Researcher: The binder covers a face of bacterial translation initiation factor IF-1 made of several strands, their loops and a short helix. We start from an 82-residue minibinder.

Target: MPLKVQGKVIEALADSTFRVLLEENNSEILAYVAGRLRMNKIKILPGDTVVVEINSLSDKRGRIVYRGRMK

Starting binder: SEEEEEIEEDERLLRELIEVVKRVGGGREDARELLMMMVKDMLEMPDSPEAALRLFERLRRVVEKYDPELAEEVEEYWRRIQ

Predicted structure:
């Protein structure tokens, strides 16, 4: 089952692709913005806090599913 | 139409991701996996089977120009979700 982890957007690589620093282990991953966020016109910018969906903490890739902090 | 505009936008975003993975370098397997994650996410969004089919055909062509083996994976995924 996928994990949801909090991170900080470090760099915009494209409109929908970002480098994110994960808070859990301070690793950097590449993440794309989930379609649901794009449908709702959510804009992601460097410095934003996001929630990323990954399969494990060792993943180098993920999906941004929320703009904001985890509860 | 809004559906056609959404399909054109998804196609553009996929092309952008392909350019990102070309420039970032690193492992080719990591690049291919990220592309497949985005394609799968996109194919789950359309509201109608007709829109999903049109999107699939557009995205498959984009991937095929970049990586024909990956395009076959896209087609296999498409068949599974039918």

How do they meet?

Modeller: Binder helix 1 runs past target Leu13 to Thr17 and reaches Arg38. Helix 2 crosses target Leu30, Tyr32, Arg61 and Arg63 and extends to Met39. All structures and binding effects here are predictions, with no binder made or measured.

Researcher: The first variant combines V20W, D41I and M45Y. What do the original residues touch?

Modeller: Val20 rests on target Leu13, and Met45 on target Gly35, Arg36 and Met39. Asp41 meets target Tyr32, hydrogen-bonds to Gly35's backbone and pairs with Arg63. The variant heavily underperforms the start in silico. It docks differently, with Tyr45 over by target Asn55. Added bulk and lost polar bonds could both contribute.

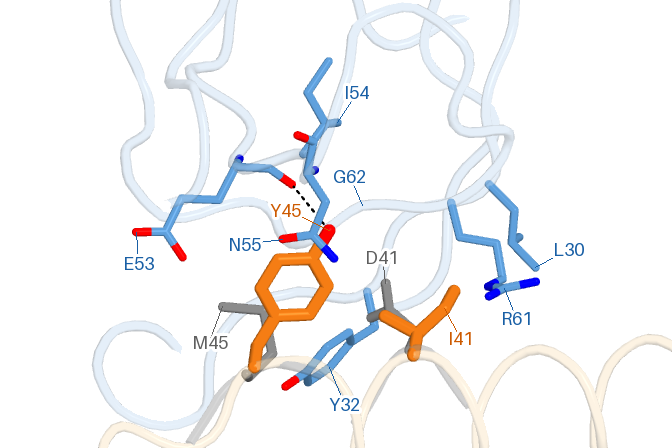
M45Y and D41I near target Tyr32, Asn55 and Arg61, with the old binder laid onto the new pose, old side chains gray, new ones orange and target residues blue. In every panel, a dashed line is a polar contact in that particular model; the text follows the consensus of the predictions, so the two can differ.

Researcher: What about L13P with V24T?

Modeller: Binder Leu13 lies against target Ser16 and Arg38, while Val24 grazes target Leu30. This pair is inferior by the score. Pro13 keeps only Arg38, Thr24 makes no lasting contact, and binder Asp10 loses its salt bridge to Arg38. Proline may distort helix 1.

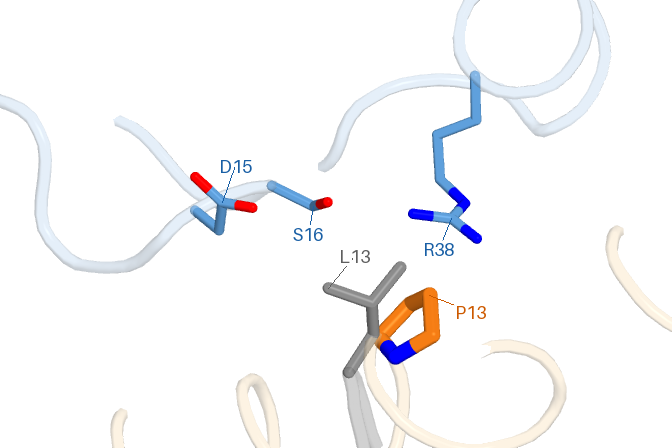
L13P beside target Asp15, Ser16 and Arg38.

Researcher: And L13T, E33W, M37Q and D41V?

Modeller: Besides Leu13 and Asp41, these replace Glu33, paired with target Arg61, and Met37, lying on target Tyr32 and Gly62. The combination underperforms in silico. The binder shifts, and although Trp33, Gln37 and Val41 all touch Tyr32, the salt bridges from 33 and 41 vanish, a plausible cost.

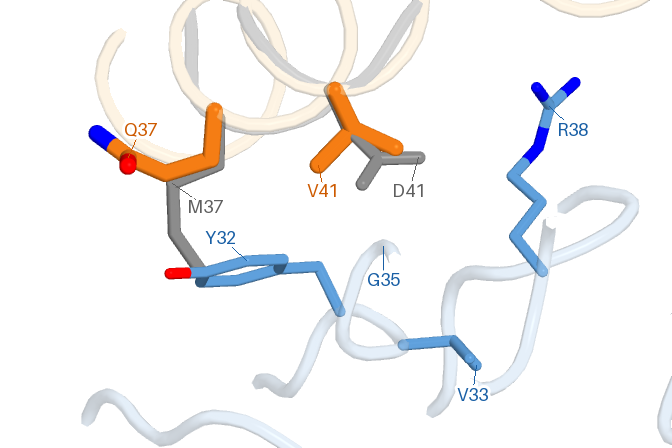
D41V and M37Q near target Tyr32 and Gly35, with the old binder laid onto the new pose.

Researcher: How about V24E, M38F and M45L?

Modeller: Val24 hardly reaches target Leu30, Met38 sits on target Tyr32, and Met45 covers the target's helix. Together the changes outperform the start in silico, giving a new running best. Glu24 contacts target Leu13 and Leu30 and forms a salt bridge with Arg19. Phe38 stays on Tyr32, and Leu45 keeps Gly35 and Met39. The added charge pair may help, but no change is tested alone.

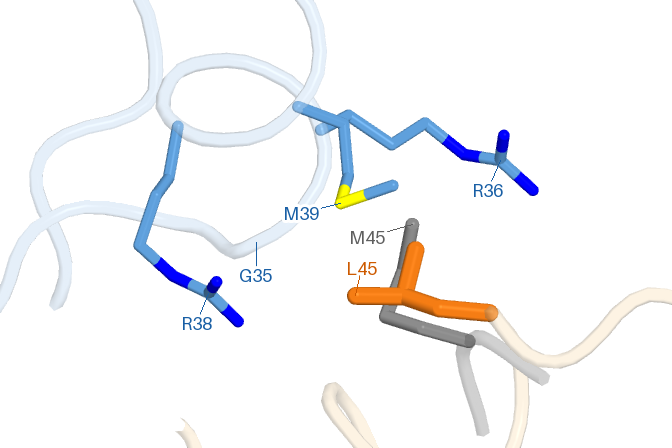
M45L beside target Gly35, Arg36 and Met39.

Researcher: What does E16I do?

Modeller: Glu16 touches target Ala14 and hydrogen-bonds to Asp15's backbone, with its negative charge near Asp15's own. The change is superior by the score and is carried forward. Ile16 only brushes those residues, while binder Leu17 gains target Tyr32. Relieving repulsion probably outweighs the lost bond, though binder Glu9 now nears Asp15.

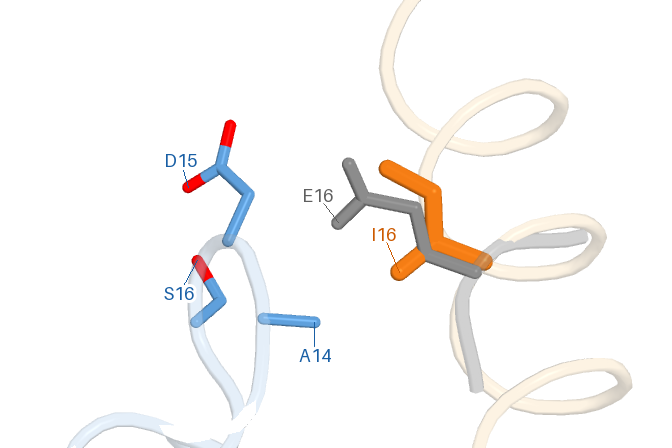
E16I beside target Ala14, Asp15 and Ser16.

Researcher: Take L17F, A31E, D41F and M42L.

Modeller: Leu17 touches target Tyr32, and Asp41 bonds to target Tyr32, Gly35 and Arg63. Ala31 skims target Arg61, and Met42 skims Gly35 and Arg38. In silico, this underperforms the running best by a wide margin. No reliable placement emerges, so blaming the loss of Asp41's bonds is conjecture.

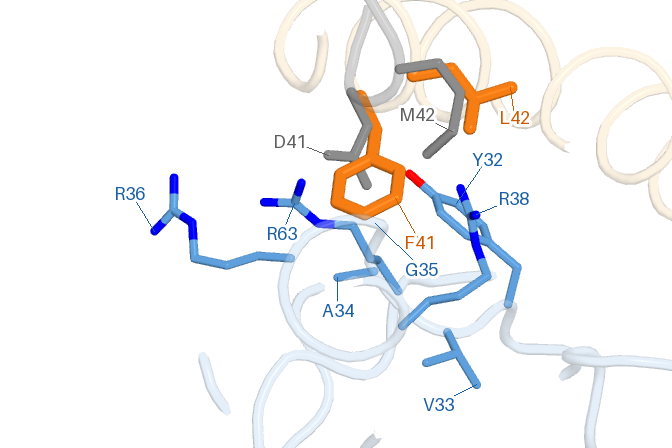
D41F and M42L near target Tyr32, Gly35 and Arg63, with the variant laid onto the earlier design's pose.

Researcher: What happens with V21N and A51L?

Modeller: Val21 leans on target Arg61, and Ala51, in helix 3, is off the interface. The score rates the pair superior, and both changes stay. Asn21 hydrogen-bonds to Arg61, though binder Gly25 loses its bond there. An amide plausibly suits arginine better than valine does, but Leu51, still without target contact, could help indirectly.

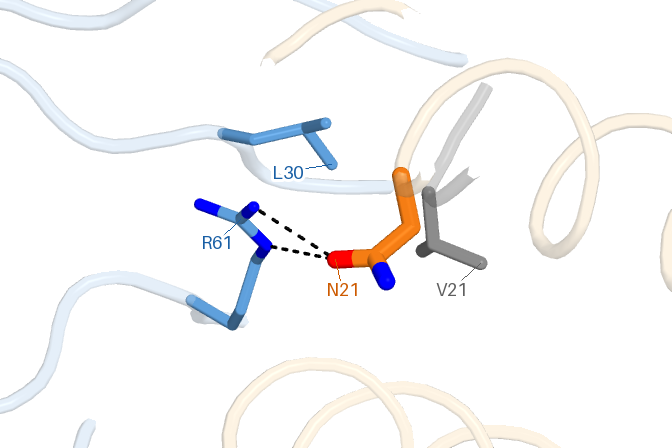
V21N beside target Leu30 and Arg61.

Researcher: And V20A alone?

Modeller: Val20 now spans target Leu13 and Leu30. Trimming it is far inferior by the score. Ala20 reaches only Leu30, and binder Arg23 and Glu24 also lose target Leu13. Valine seems to fill a hydrophobic gap and steady its neighbours.

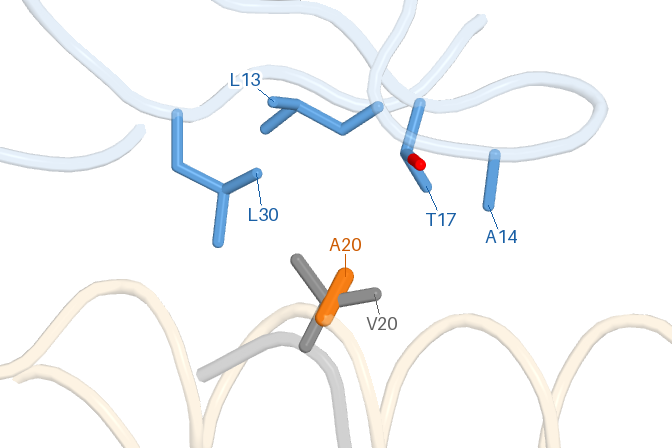
V20A among target Leu13, Ala14, Thr17 and Leu30.

Researcher: What of L13W with L34I?

Modeller: Binder Leu13 contacts target Asp15 and Arg38, and Leu34 contacts target Leu30 and Arg61. The variant underperforms severely in silico, and its docking is uncertain. Tryptophan may be too large, or isoleucine's branching awkward in the helix.

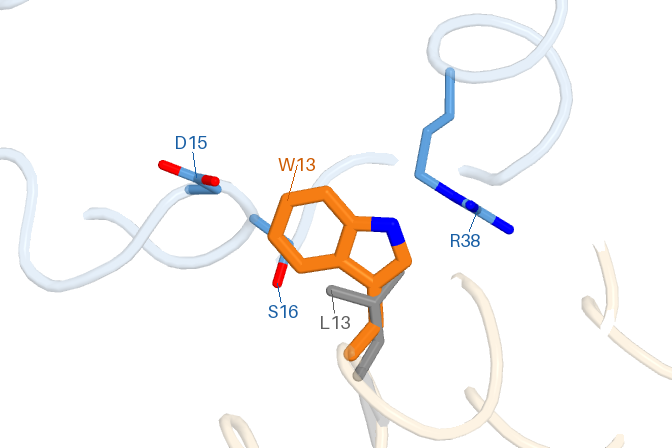
L13W beside target Asp15, Ser16 and Arg38.

Researcher: How do I16Q, N21S, L53E and K65P fare?

Modeller: Ile16 grazes target Ala14, Asp15 and Thr17, and Asn21 bonds to target Arg61. Leu53 and Lys65, in helix 3, have no target partners. By the score, the set is inferior. Gln16 bonds to Asp15's backbone, but Ser21 loses Arg61. Glutamate and proline might also unsettle helix 3.

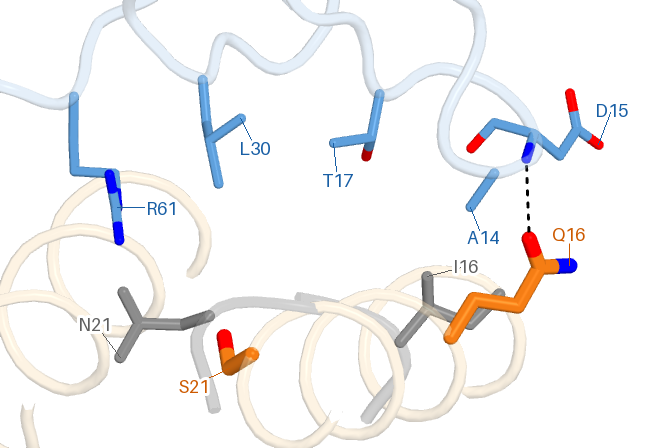
I16Q and N21S near target Ala14, Asp15 and Arg61.

Researcher: Consider R23K, D30N and L45I.

Modeller: Arg23 hydrogen-bonds to the backbone of target Leu13, Asp30 lies against target Arg61, and Leu45 covers target Gly35 and Met39. These conservative changes greatly underperform in silico. Lys23 loses the bond, while Asn30 and Ile45 keep the same partners. That bond, or the negative charge near Arg61, may matter.

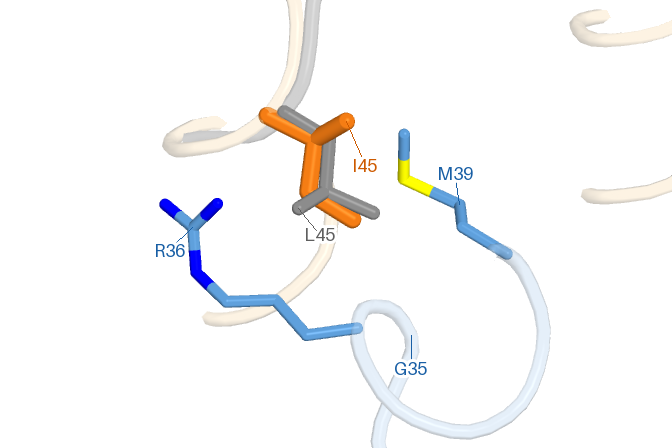
L45I beside target Gly35, Arg36 and Met39.

Researcher: What about L13F, E33Q, F38A and D41S?

Modeller: Binder Leu13 touches target Asp15 and Arg38, Glu33 sits near target Asp59's like charge, and Phe38 and Asp41 both hold target Tyr32. The result is much inferior by the score, with no dependable binding arrangement. Shortening two partners of Tyr32 is one possible cause.

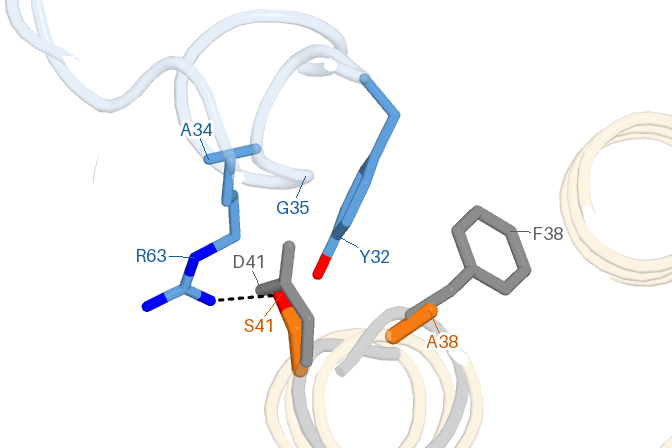
D41S and F38A near target Tyr32, Gly35 and Arg63.

Researcher: And L17Y, D30Y and E33L?

Modeller: Leu17 rests on target Thr17 and Tyr32, Asp30 meets target Arg61, and Glu33 neighbours target Asp59. In silico the trio underperforms badly. Its position on the target is unresolved, leaving crowding by the tyrosines as only a guess.

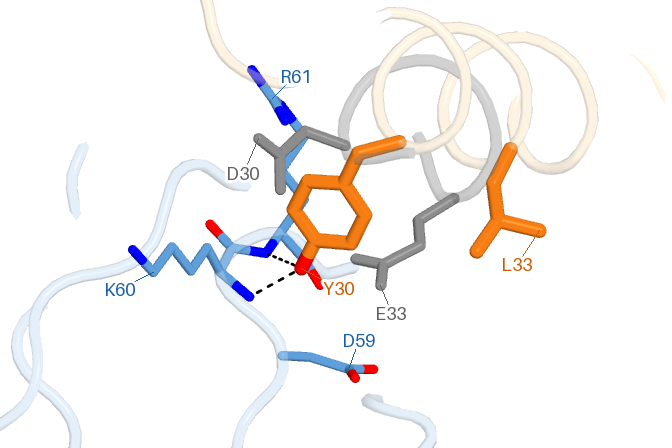
D30Y and E33L near target Asp59, Lys60 and Arg61.

Researcher: How does E6H with I16Q, P46A and Y66F compare?

Modeller: Of the old residues, only Ile16 reaches the target, lightly, around Asp15. This variant outperforms the running best in silico and replaces it. Gln16 nestles against target Ala14 and Asp15 and bonds to the latter's backbone, while Leu45 gains target Arg36. Glutamine offers glutamate's bond without its repulsion. Still, I16Q also appeared in an inferior variant, and the other three changes may contribute without touching the target.

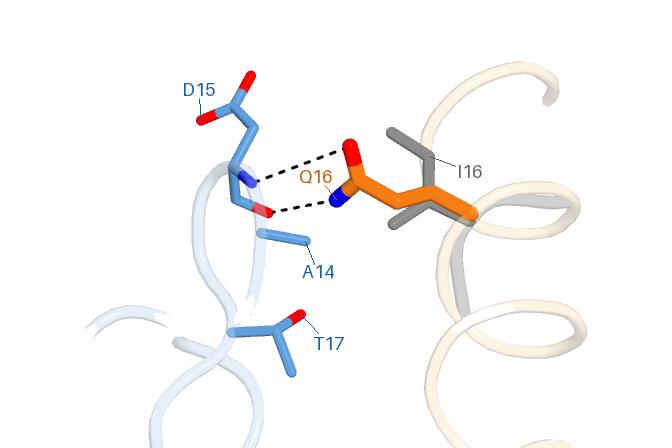
I16Q beside target Ala14, Asp15 and Thr17.

Researcher: What comes of D10V, V20A and W78Y?

Modeller: Asp10 pairs with target Arg38, Val20 spans target Leu13 and Leu30, and Trp78, in helix 4, lacks target contact. The score finds this inferior. Val10 cannot form the salt bridge, and Ala20 again loses Leu13, consistent with its earlier cost.

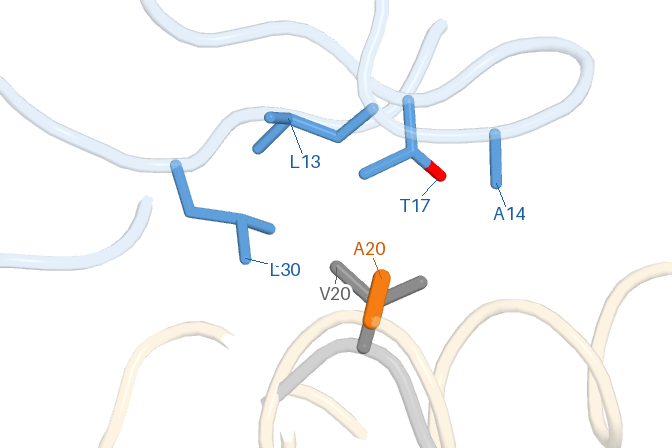
V20A among target Leu13, Ala14, Thr17 and Leu30.

Researcher: Take D30E, F38W and L45H.

Modeller: Asp30 contacts target Arg61, Phe38 target Tyr32, and Leu45 target Gly35, Arg36 and Met39. They give way to a set that strongly underperforms in silico. Glu30 keeps Arg61 and Trp38 adds target Ser16, but His45 loses Met39, and binder Leu17 leaves Thr17 and Tyr32. Perhaps the larger ring displaces it.

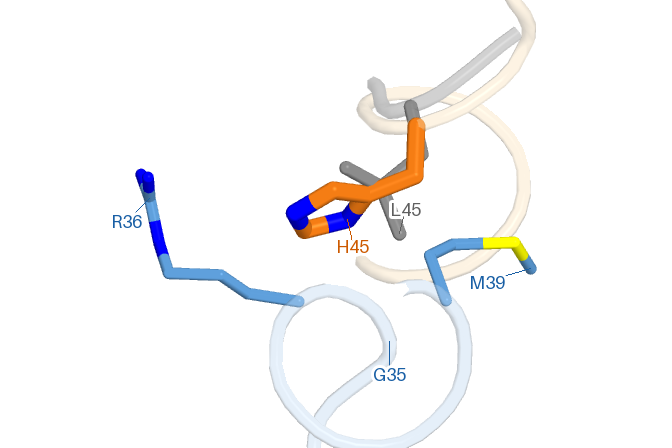
L45H beside target Gly35, Arg36 and Met39.

Researcher: What about D10V, N21T and E24Q?

Modeller: Asp10, Asn21 and Glu24 engage target Arg38, Arg61 and Arg19, respectively. Replacing them is far inferior by the score. Val10 and Thr21 lose their partners, and Gln24 keeps a hydrogen bond to Arg19 without the charge pairing. Binder Glu9 takes over Arg38, apparently without making up the loss.

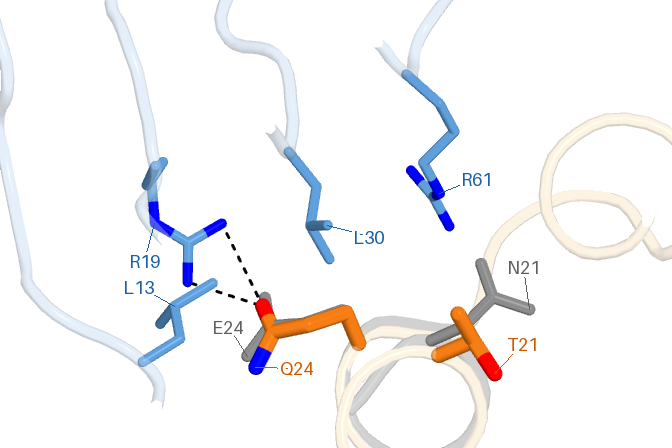
E24Q and N21T near target Arg19, Leu30 and Arg61.

Researcher: And D10V and E24Q with N21M?

Modeller: The same three arginine contacts are at stake. This too underperforms by a long way in silico. Met21 settles on target Leu30 without bonding to Arg61, so hydrophobic contact there seems unable to offset the polar losses.

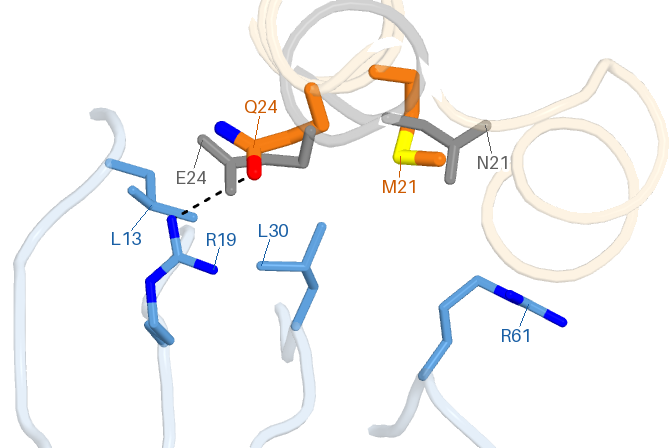
E24Q and N21M near target Arg19, Leu30 and Arg61.

Researcher: How about D10V, N21T, E24Q and L45T?

Modeller: Alongside those arginine partners, this replaces Leu45 on the target's helix. It is greatly inferior by the score. Thr45 keeps target Gly35 and Met39 but not Arg36. The other three changes already do poorly together, so threonine's own effect is unclear.

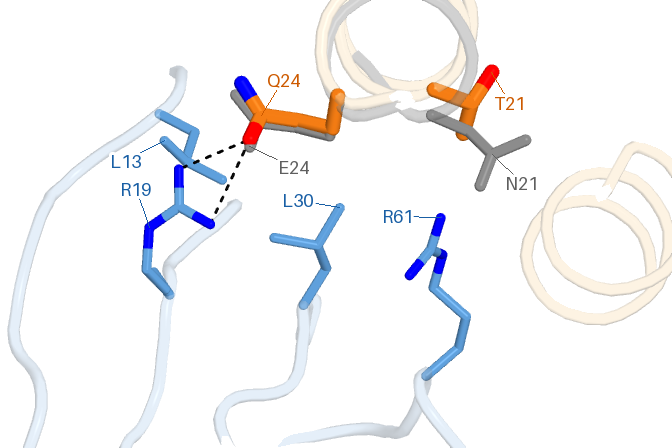
E24Q and N21T near target Leu13, Arg19 and Arg61.

Researcher: Which design comes out on top?

Modeller: The one carrying E6H, E16Q, V21N, V24E, M38F, M45L, P46A, A51L and Y66F. It is far superior to the start by the score, and its interface is confidently predicted.

Final binder: SEEEEHIEEDERLLRQLIEVNKREGGGREDARELLMMFVKDMLELADSPELALRLFERLRRVVEKFDPELAEEVEEYWRRIQ

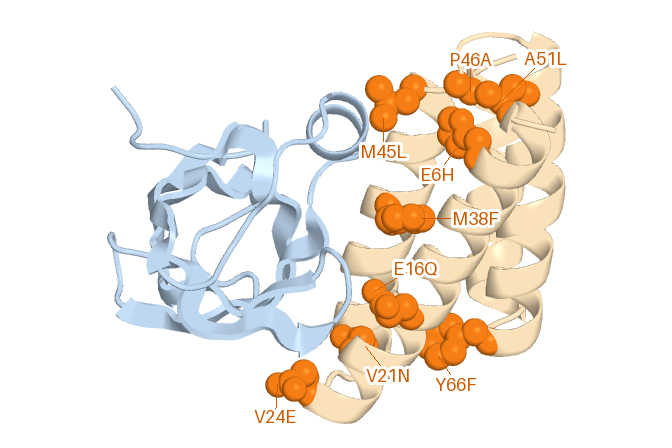
The whole final complex, with the target pale blue, the binder pale orange and side chains that differ from the start as orange spheres.

Researcher: So what does this target want from a binder?

Modeller: The predictions favor hydrophobic packing ringed by partners for the target's arginines. Binder Val20 covers target Leu13 and Leu30, Leu34 also meets Leu30, and Leu17, Met37 and Phe38 gather on target Tyr32. Binder Leu13 lies on target Arg38, and Leu45 reaches target Met39.

Around them, the predictions favor acids at binder 10, 24 and 41, facing target Arg38, Arg19 and Arg63. They also favor Asn21 and Asp30 by target Arg61, Arg23 bonding to the target's backbone, and a neutral residue at 16 beside target Asp15.

Avoid an acid at 16 or alanine at 20, the two lessons backed by single changes. On the weaker evidence of combined changes, also avoid proline within helices, bulky rings at 13, 17 or 20, and removing the arginines' polar partners.